Mutating a nanobody against undecaprenyl-phosphate 4-deoxy-4-formamido-L-arabinose transferase

The nanobody covered a helix, the strand beside it and the loop joining them, a surface mixing charged and hydrophobic side chains. The target was undecaprenyl-phosphate 4-deoxy-4-formamido-L-arabinose transferase from Eubacteriales, possibly just one domain of it. All structures and binding effects described here were computed, and none was measured.

Target: MNITDVAIIIPCYNPDEKFINFLNDLTEAGYENIIVINDGSKKDTRHFFDEAVRKYKCDLVFHSINLGQGRAYKTGFNYYLSDACGGGV

Starting nanobody: QVQLQESGGGLVQAGGSLRLSCAVSGISLSILLMYWYRQAPGKQRELVAIITPSGYIHYADSAKGRFTISRDNTKNTVYLQMDNLKPEDTAVYYCNAYRRGVDYWGQGTQVTVSS

This is the structural model for those sequences.
Amino acid sequence: MNITDVAIIIPCYNPDEKFINFLNDLTEAGYENIIVINDGSKKDTRHFFDEAVRKYKCDLVFHSINLGQGRAYKTGFNYYLSDACGGGV
Amino acid sequence: QVQLQESGGGLVQAGGSLRLSCAVSGISLSILLMYWYRQAPGKQRELVAIITPSGYIHYADSAKGRFTISRDNTKNTVYLQMDNLKPEDTAVYYCNAYRRGVDYWGQGTQVTVSS
Repeated sequence: MNITDVAIIIPCYNPDEKFINFLNDLTEAGYENIIVINDGSKKDTRHFFDEAVRKYKCDLVFHSINLGQGRAYKTGFNYYLSDACGGGV
Repeated sequence: QVQLQESGGGLVQAGGSLRLSCAVSGISLSILLMYWYRQAPGKQRELVAIITPSGYIHYADSAKGRFTISRDNTKNTVYLQMDNLKPEDTAVYYCNAYRRGVDYWGQGTQVTVSS
């Protein structure tokens, strides 16, 4: 199984520096398709998501309120499936 | 064959506006991370703005409040609206697309802001 074909879905609520360290570990391991789910995080954590997109080339999906980790995984998985279907609905 | 073609650059007086376009062919814009970079003579290339497939937008500090990134998936084109231009914005502007470990670059379009 080629790790460049794997989508990594990261549900994230109120990240701190550990989130950035995790993204660094993933990119150093060769994962190239990372989708972060912002599960309604506070505004003062926005710079962590900005860094994820800017430096680690993540896509970012936003929930308007915190819906729990299970919902965040489901949202990211649905987004990945849409991409895998060539942009079709 | 993926291609990115920038257009819309030119000479403009300070305080003026320009709209840059990046036309993408060979791949759907809807699945690309899209970036605008700029490079002034003798300086390193710097990020200006990002738009992601999901529509998330990030601006570098130098662009916030003056520049707007947008896209039109039906035209497969990304835009950079640049308002209140300053001489410091003089640079070659590049669009860049990223997908699954591969970067695609345009040739660049010159923006020159006179005082």

Numbering ran sequentially along each chain, without an antibody scheme. At the start, the nanobody's CDR2 lay across target R46, D50, V53, R54, D59 and L60, while CDR1 and CDR3 met target K57. Each design was made from and compared with the best so far, called the reference. All mutations were in the binder.

Y98->K, in CDR3, was predicted to be harmful. The tyrosine had rested against target K57, and the lysine design could not be placed with confidence. Losing that aromatic surface may have been the cost.

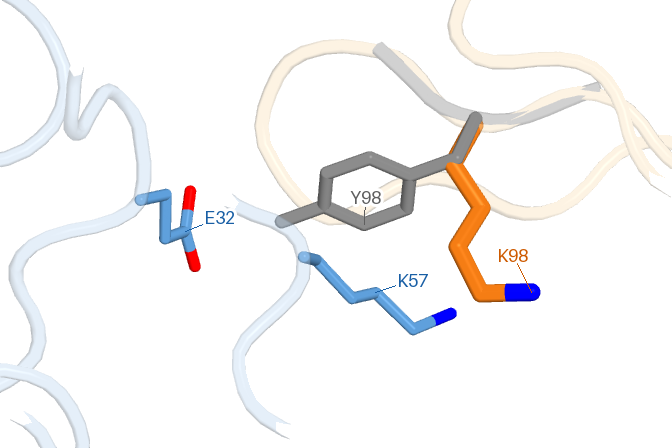
Y98->K overlaid on the earlier pose near target E32 and K57, with the old side chain gray, the new one orange and target residues blue. These views use one predicted model apiece and draw its polar contacts as dashes; some don't hold up in repeat predictions, and the text doesn't count them.

I50->R, in CDR2, was expected to reduce affinity. The isoleucine had lain against target V53 and R54, and no reliable pose emerged with arginine. A long cation probably suited neither the valine nor the neighbouring positive charge.

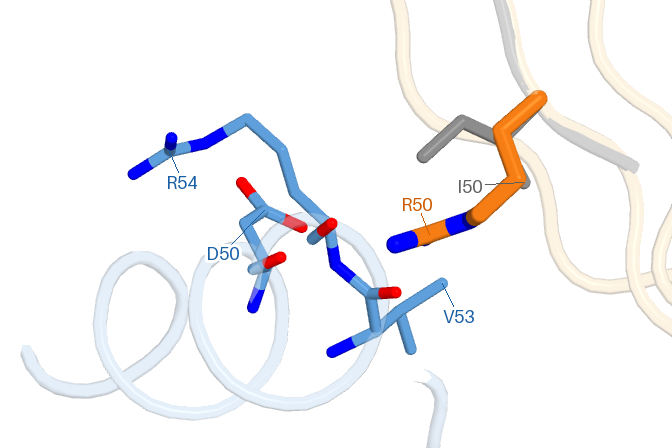
I50->R overlaid on the earlier pose, with target D50, V53 and R54.

With H58->N in CDR2, computed binding stayed about level, and the reference was kept. The histidine had touched target D50. The asparagine design's placement was uncertain, so its contacts offered no explanation.

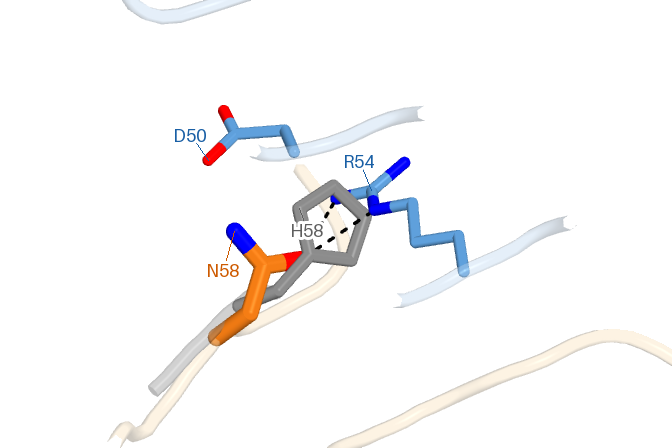
H58->N beside target D50 and R54.

Computed binding went down with R99->I in CDR3. The arginine had no consistent target contact, and the new design had no dependable pose, leaving the decline unexplained.

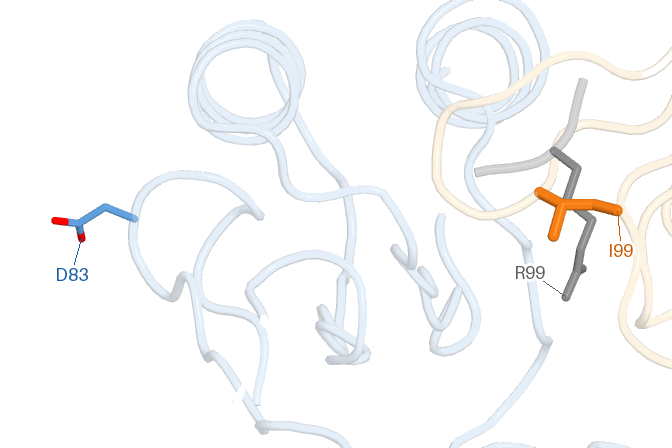
R99->I with target D83.

L33->I in CDR1, P53->T in CDR2 and Y98->K in CDR3 were together expected to enhance affinity, and this design became the reference. Binder residue 33 moved from target K57 to D59. Where proline had only touched D59, threonine also hydrogen-bonded to it through both backbone and side chain, which proline cannot do. Binder K98 bonded to the backbone of target E32. Meanwhile, binder T52 and S54 lost their bonds to D59, and T52 gained one to the target L60 backbone. No single mutation could be credited, although Y98->K had been unfavorable alone, suggesting that context mattered.

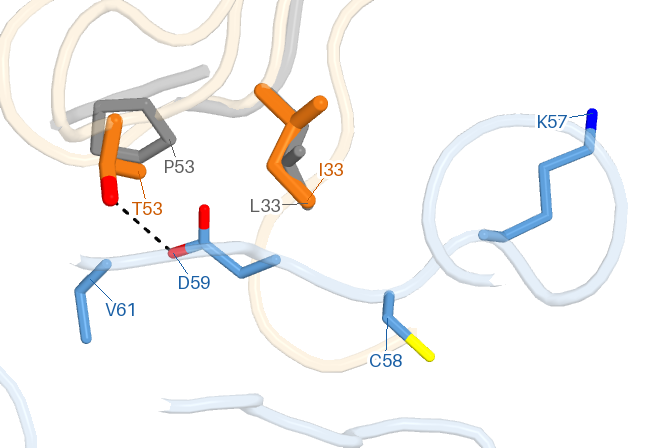
P53->T and L33->I near target K57, C58, D59 and V61, with the old binder overlaid on the new pose.

Combining I50->V and T52->Y in CDR2 with R100->W in CDR3 sent computed binding sharply down. Binder I50 and T52 had both touched target V53, and R100 had reached target N33 and A72. No credible pose remained. Crowding by the aromatic rings was plausible, but the mutations' effects could not be separated.

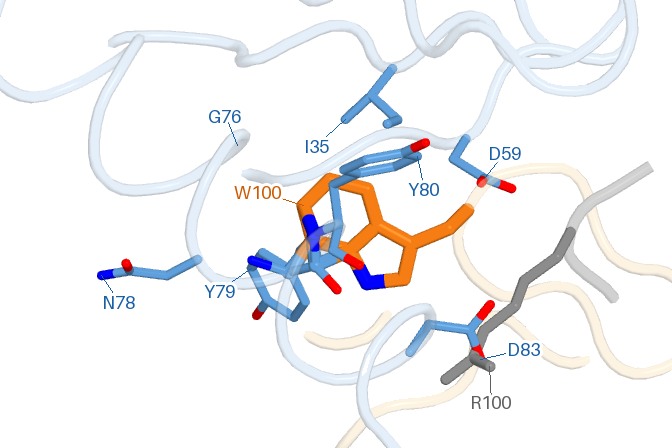
R100->W with target residues including D59, Y79, Y80 and D83.

T52->L alone was predicted to be very harmful. The threonine had fitted against target V53 while bonding to the L60 backbone, and the leucine design found no convincing placement. Its longer side chain may have overfilled the space between helix and strand.

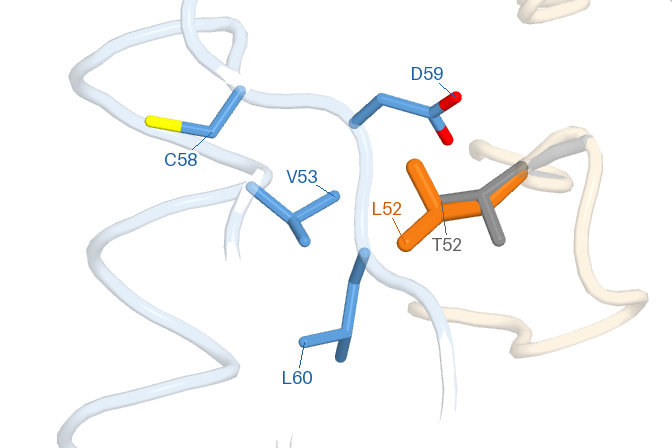
T52->L overlaid on the earlier pose, with target V53, C58, D59 and L60.

T52->V was predicted to be helpful and was carried forward. Valine gave up the hydrogen bond but nestled against both target V53 and L60. It has nearly threonine's shape, with a methyl replacing the hydroxyl, so this spot seemed to favor a compact hydrophobic group. Binder Y56 also gained a bond to target R46, and binder G101 made a backbone-to-backbone bond with target E32.

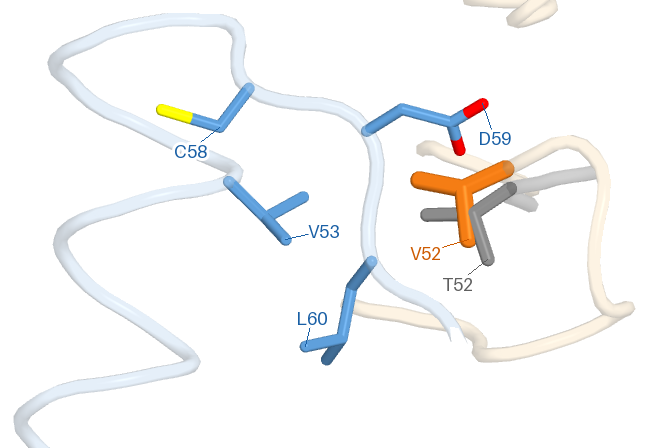
T52->V among target V53, C58, D59 and L60.

T53->N was expected to reduce affinity greatly. The threonine had held target D59 through close contact and hydrogen bonds, whereas the asparagine design could not be positioned reliably. Asparagine can also donate hydrogen bonds, so threonine's shape and reach probably mattered.

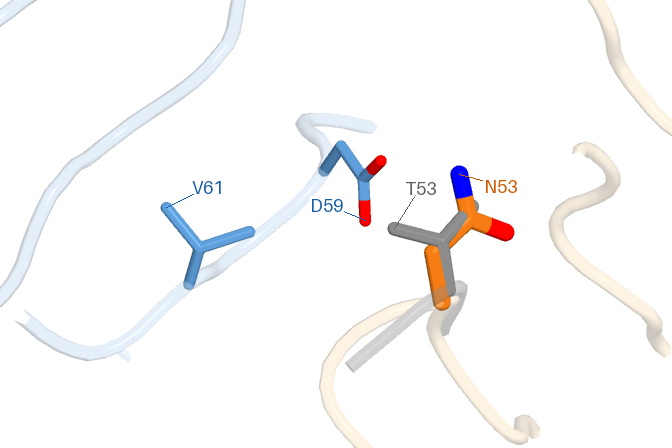
T53->N overlaid on the earlier pose, with target D59 and V61.

After V52->H, computed binding went down. Histidine kept the contact with target V53 but lost L60, and the nanobody shifted. Binder T53 let go of target D59, a loss that new contacts from binder I31, I33 and Y35 apparently did not offset. Like leucine, histidine seemed too large here.

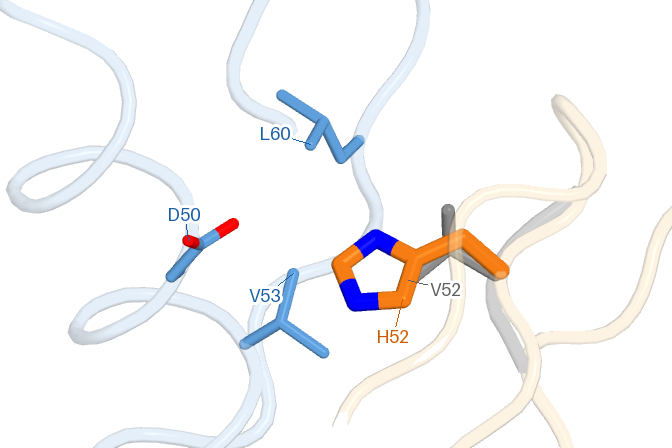
V52->H near target D50, V53 and L60, with the old binder overlaid on the new pose.

R100->S was predicted to be harmless but no improvement, so it was not kept. Serine hydrogen-bonded to target N33, which arginine had leaned against, while binder G101 lost its bond to target E32. These changes may have roughly cancelled.

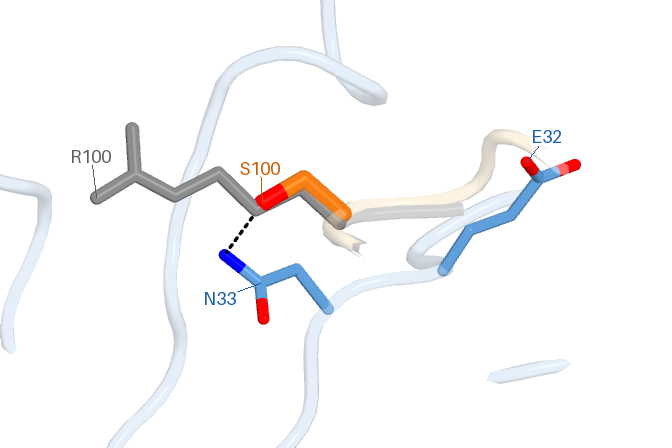
R100->S beside target E32 and N33.

Computed binding went up with G101->S in CDR3, giving a new reference. Glycine's backbone bond to target E32 gave way to serine contacts with target T4 and E32. Later models also showed the serine bonding to the T4 backbone. A small polar side chain appeared to suit this edge of the site.

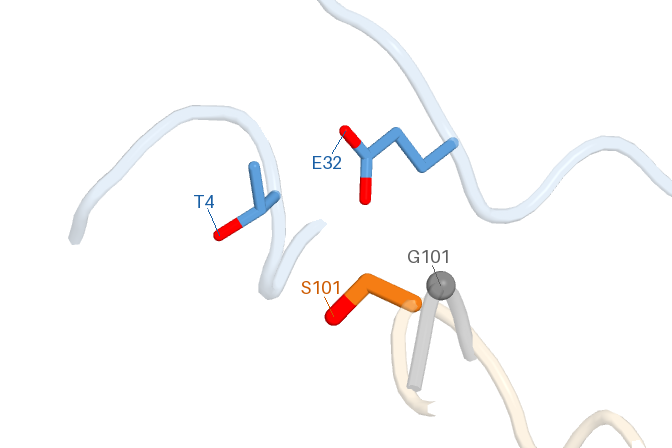
G101->S beside target T4 and E32.

H58->V was expected to enhance affinity and was also adopted. Histidine had lain against target D50 and R54, while valine touched D50 and V53, and binder Y56 lost its contact with V53. Since asparagine had brought no gain, hydrophobic contact with the target valine was a likelier reason than smaller size alone.

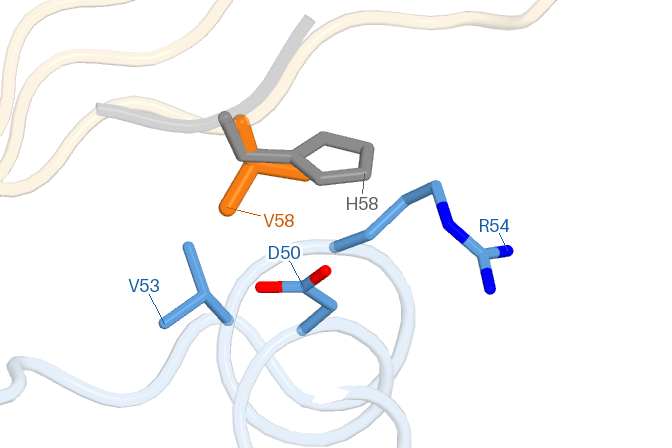
H58->V with target D50, V53 and R54.

R100->L was predicted to be harmful. Leucine kept the contact with target N33 and added Y80, but binder S101 left target E32 and bonded to N33 instead. That rearrangement may have been costly, though the contacts did not clearly explain the result.

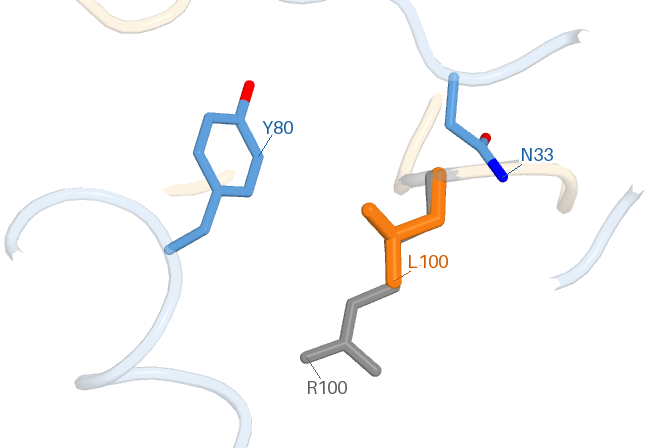
R100->L near target N33 and Y80, with the old binder overlaid on the new pose.

S101->K lowered computed binding. Lysine still touched target T4 and E32, but lost serine's bond to the T4 backbone and formed no salt bridge with E32. The short hydroxyl side chain seemed more useful than a positive charge.

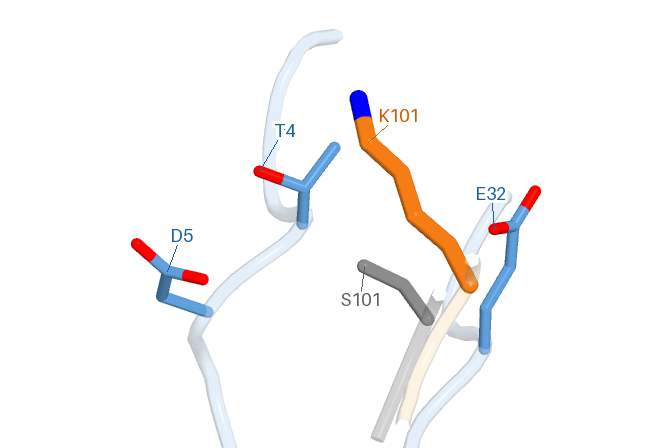
S101->K with target T4, D5 and E32.

Y56->E and V58->M in CDR2, together with R100->T in CDR3, were expected to reduce affinity severely. The tyrosine had bonded to target R46 and D50 and lain against L60 and F62. Binder V58 had touched target D50 and V53, and R100 had touched target N33. The new design had no trustworthy pose, and the loss could not be assigned to any one mutation.

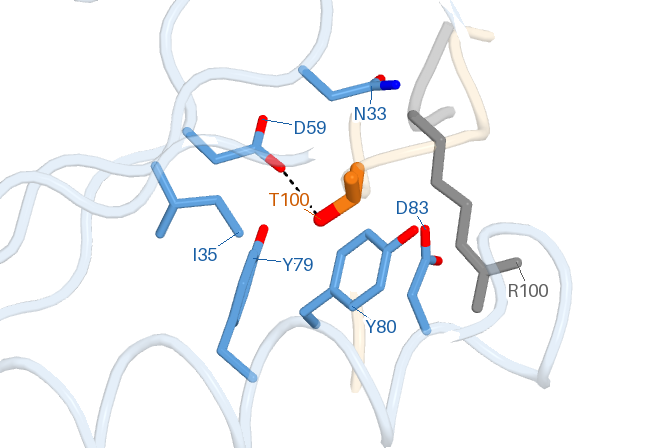
R100->T with target residues including N33, D59, Y79 and Y80.

Computed binding fell steeply with T53->K. Lysine formed salt bridges with target D59 and D83 and touched Y79, but threonine's hydrogen bonds to D59 disappeared. Binder V52 also lost target L60, and binder Y56 lost target F62. Charge pairing apparently could not replace the close fit of CDR2 along the strand.

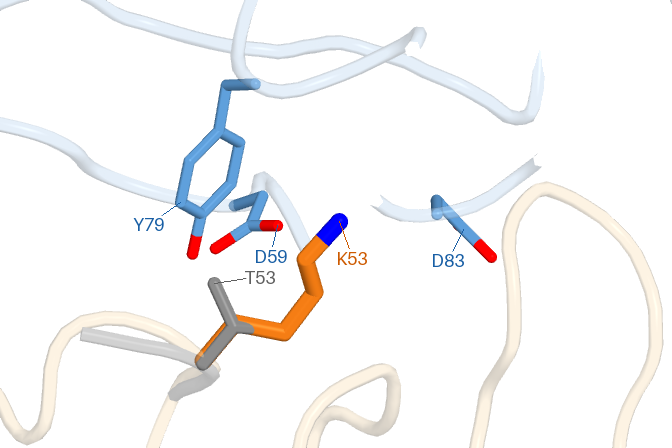
T53->K near target D59, Y79 and D83, with the old binder overlaid on the new pose.

Y56->E on its own was predicted to be harmful. Glutamate made a salt bridge with target R46 and still touched L60 and F62, but the bond to target D50 was gone. Despite new contacts from nearby binder residues to target R46 and R54, an acid near D50 was probably a poor substitute for a ring that offered both a hydroxyl and a broad hydrophobic face.

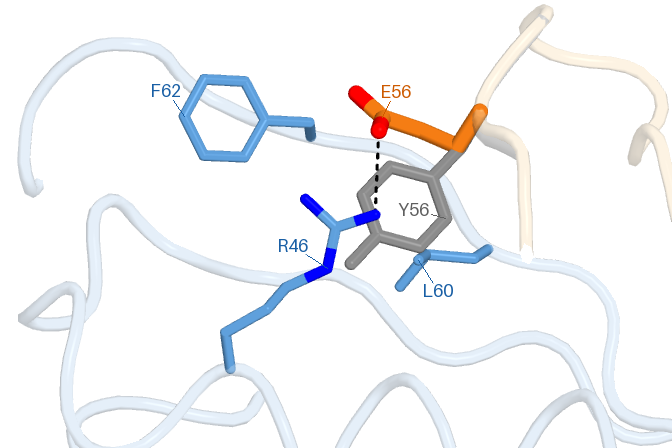
Y56->E near target R46, L60 and F62, with the old binder overlaid on the new pose.

I31->T and I33->N in CDR1, combined with V58->L in CDR2, were expected to reduce affinity greatly. Binder residue 31, previously without a stable contact, reached target G86 and G87. The asparagine bonded to target D59, which isoleucine had simply touched, and the leucine added target R54 to valine's contacts. However, the pose moved, binder V52 lost target V53 and L60, and binder T53 lost its backbone bond to D59. That displacement probably mattered, though no mutation could be singled out.

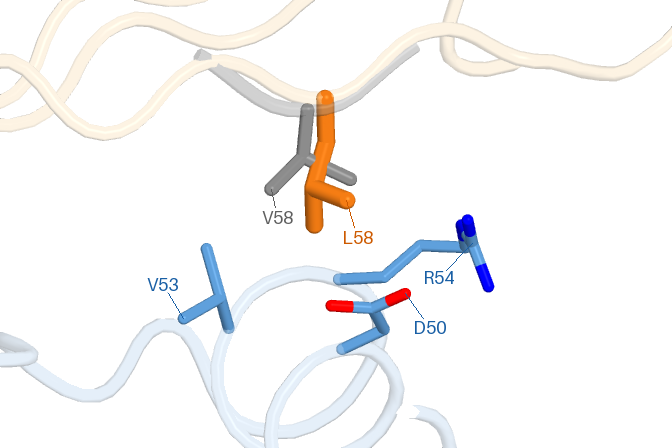
V58->L near target D50, V53 and R54, with the old binder overlaid on the new pose.

The best design carried L33->I, T52->V, P53->T, H58->V, Y98->K and G101->S. Its predicted binding was far better than the starting nanobody's, and its interface was modelled with confidence.

Final nanobody: QVQLQESGGGLVQAGGSLRLSCAVSGISLSILIMYWYRQAPGKQRELVAIIVTSGYIVYADSAKGRFTISRDNTKNTVYLQMDNLKPEDTAVYYCNAKRRSVDYWGQGTQVTVSS

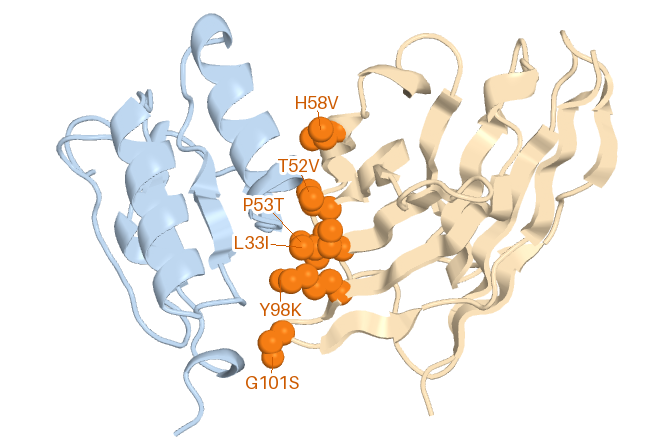
The final complex, with the target pale blue, the binder pale orange and side chains that differ from the start as orange spheres.

For this target, the predictions favored an interface carried by CDR2. Compact hydrophobic residues at binder positions 50, 52 and 58 surrounded target V53, with V52 also reaching L60. Threonine at binder 53 hydrogen-bonded to target D59, flanked by I33, while binder S54 held the L60 backbone. Tyrosine at binder 56 linked target R46 and D50 while covering L60 and F62. At the edges, framework Y37 and L47 met target K57 and R54, and a small polar serine at binder 101 suited target T4 and E32. Binder K98 bonded to the E32 backbone but was favored only alongside I33 and T53, and position 100 accepted arginine or serine.

The predictions argued against arginine at binder 50, larger side chains at 52, asparagine or lysine at 53, glutamate at 56, isoleucine at 99, leucine at 100 and lysine at 101. Above all, they favored preserving the close fit of CDR2 against helix and strand over trading it for new salt bridges.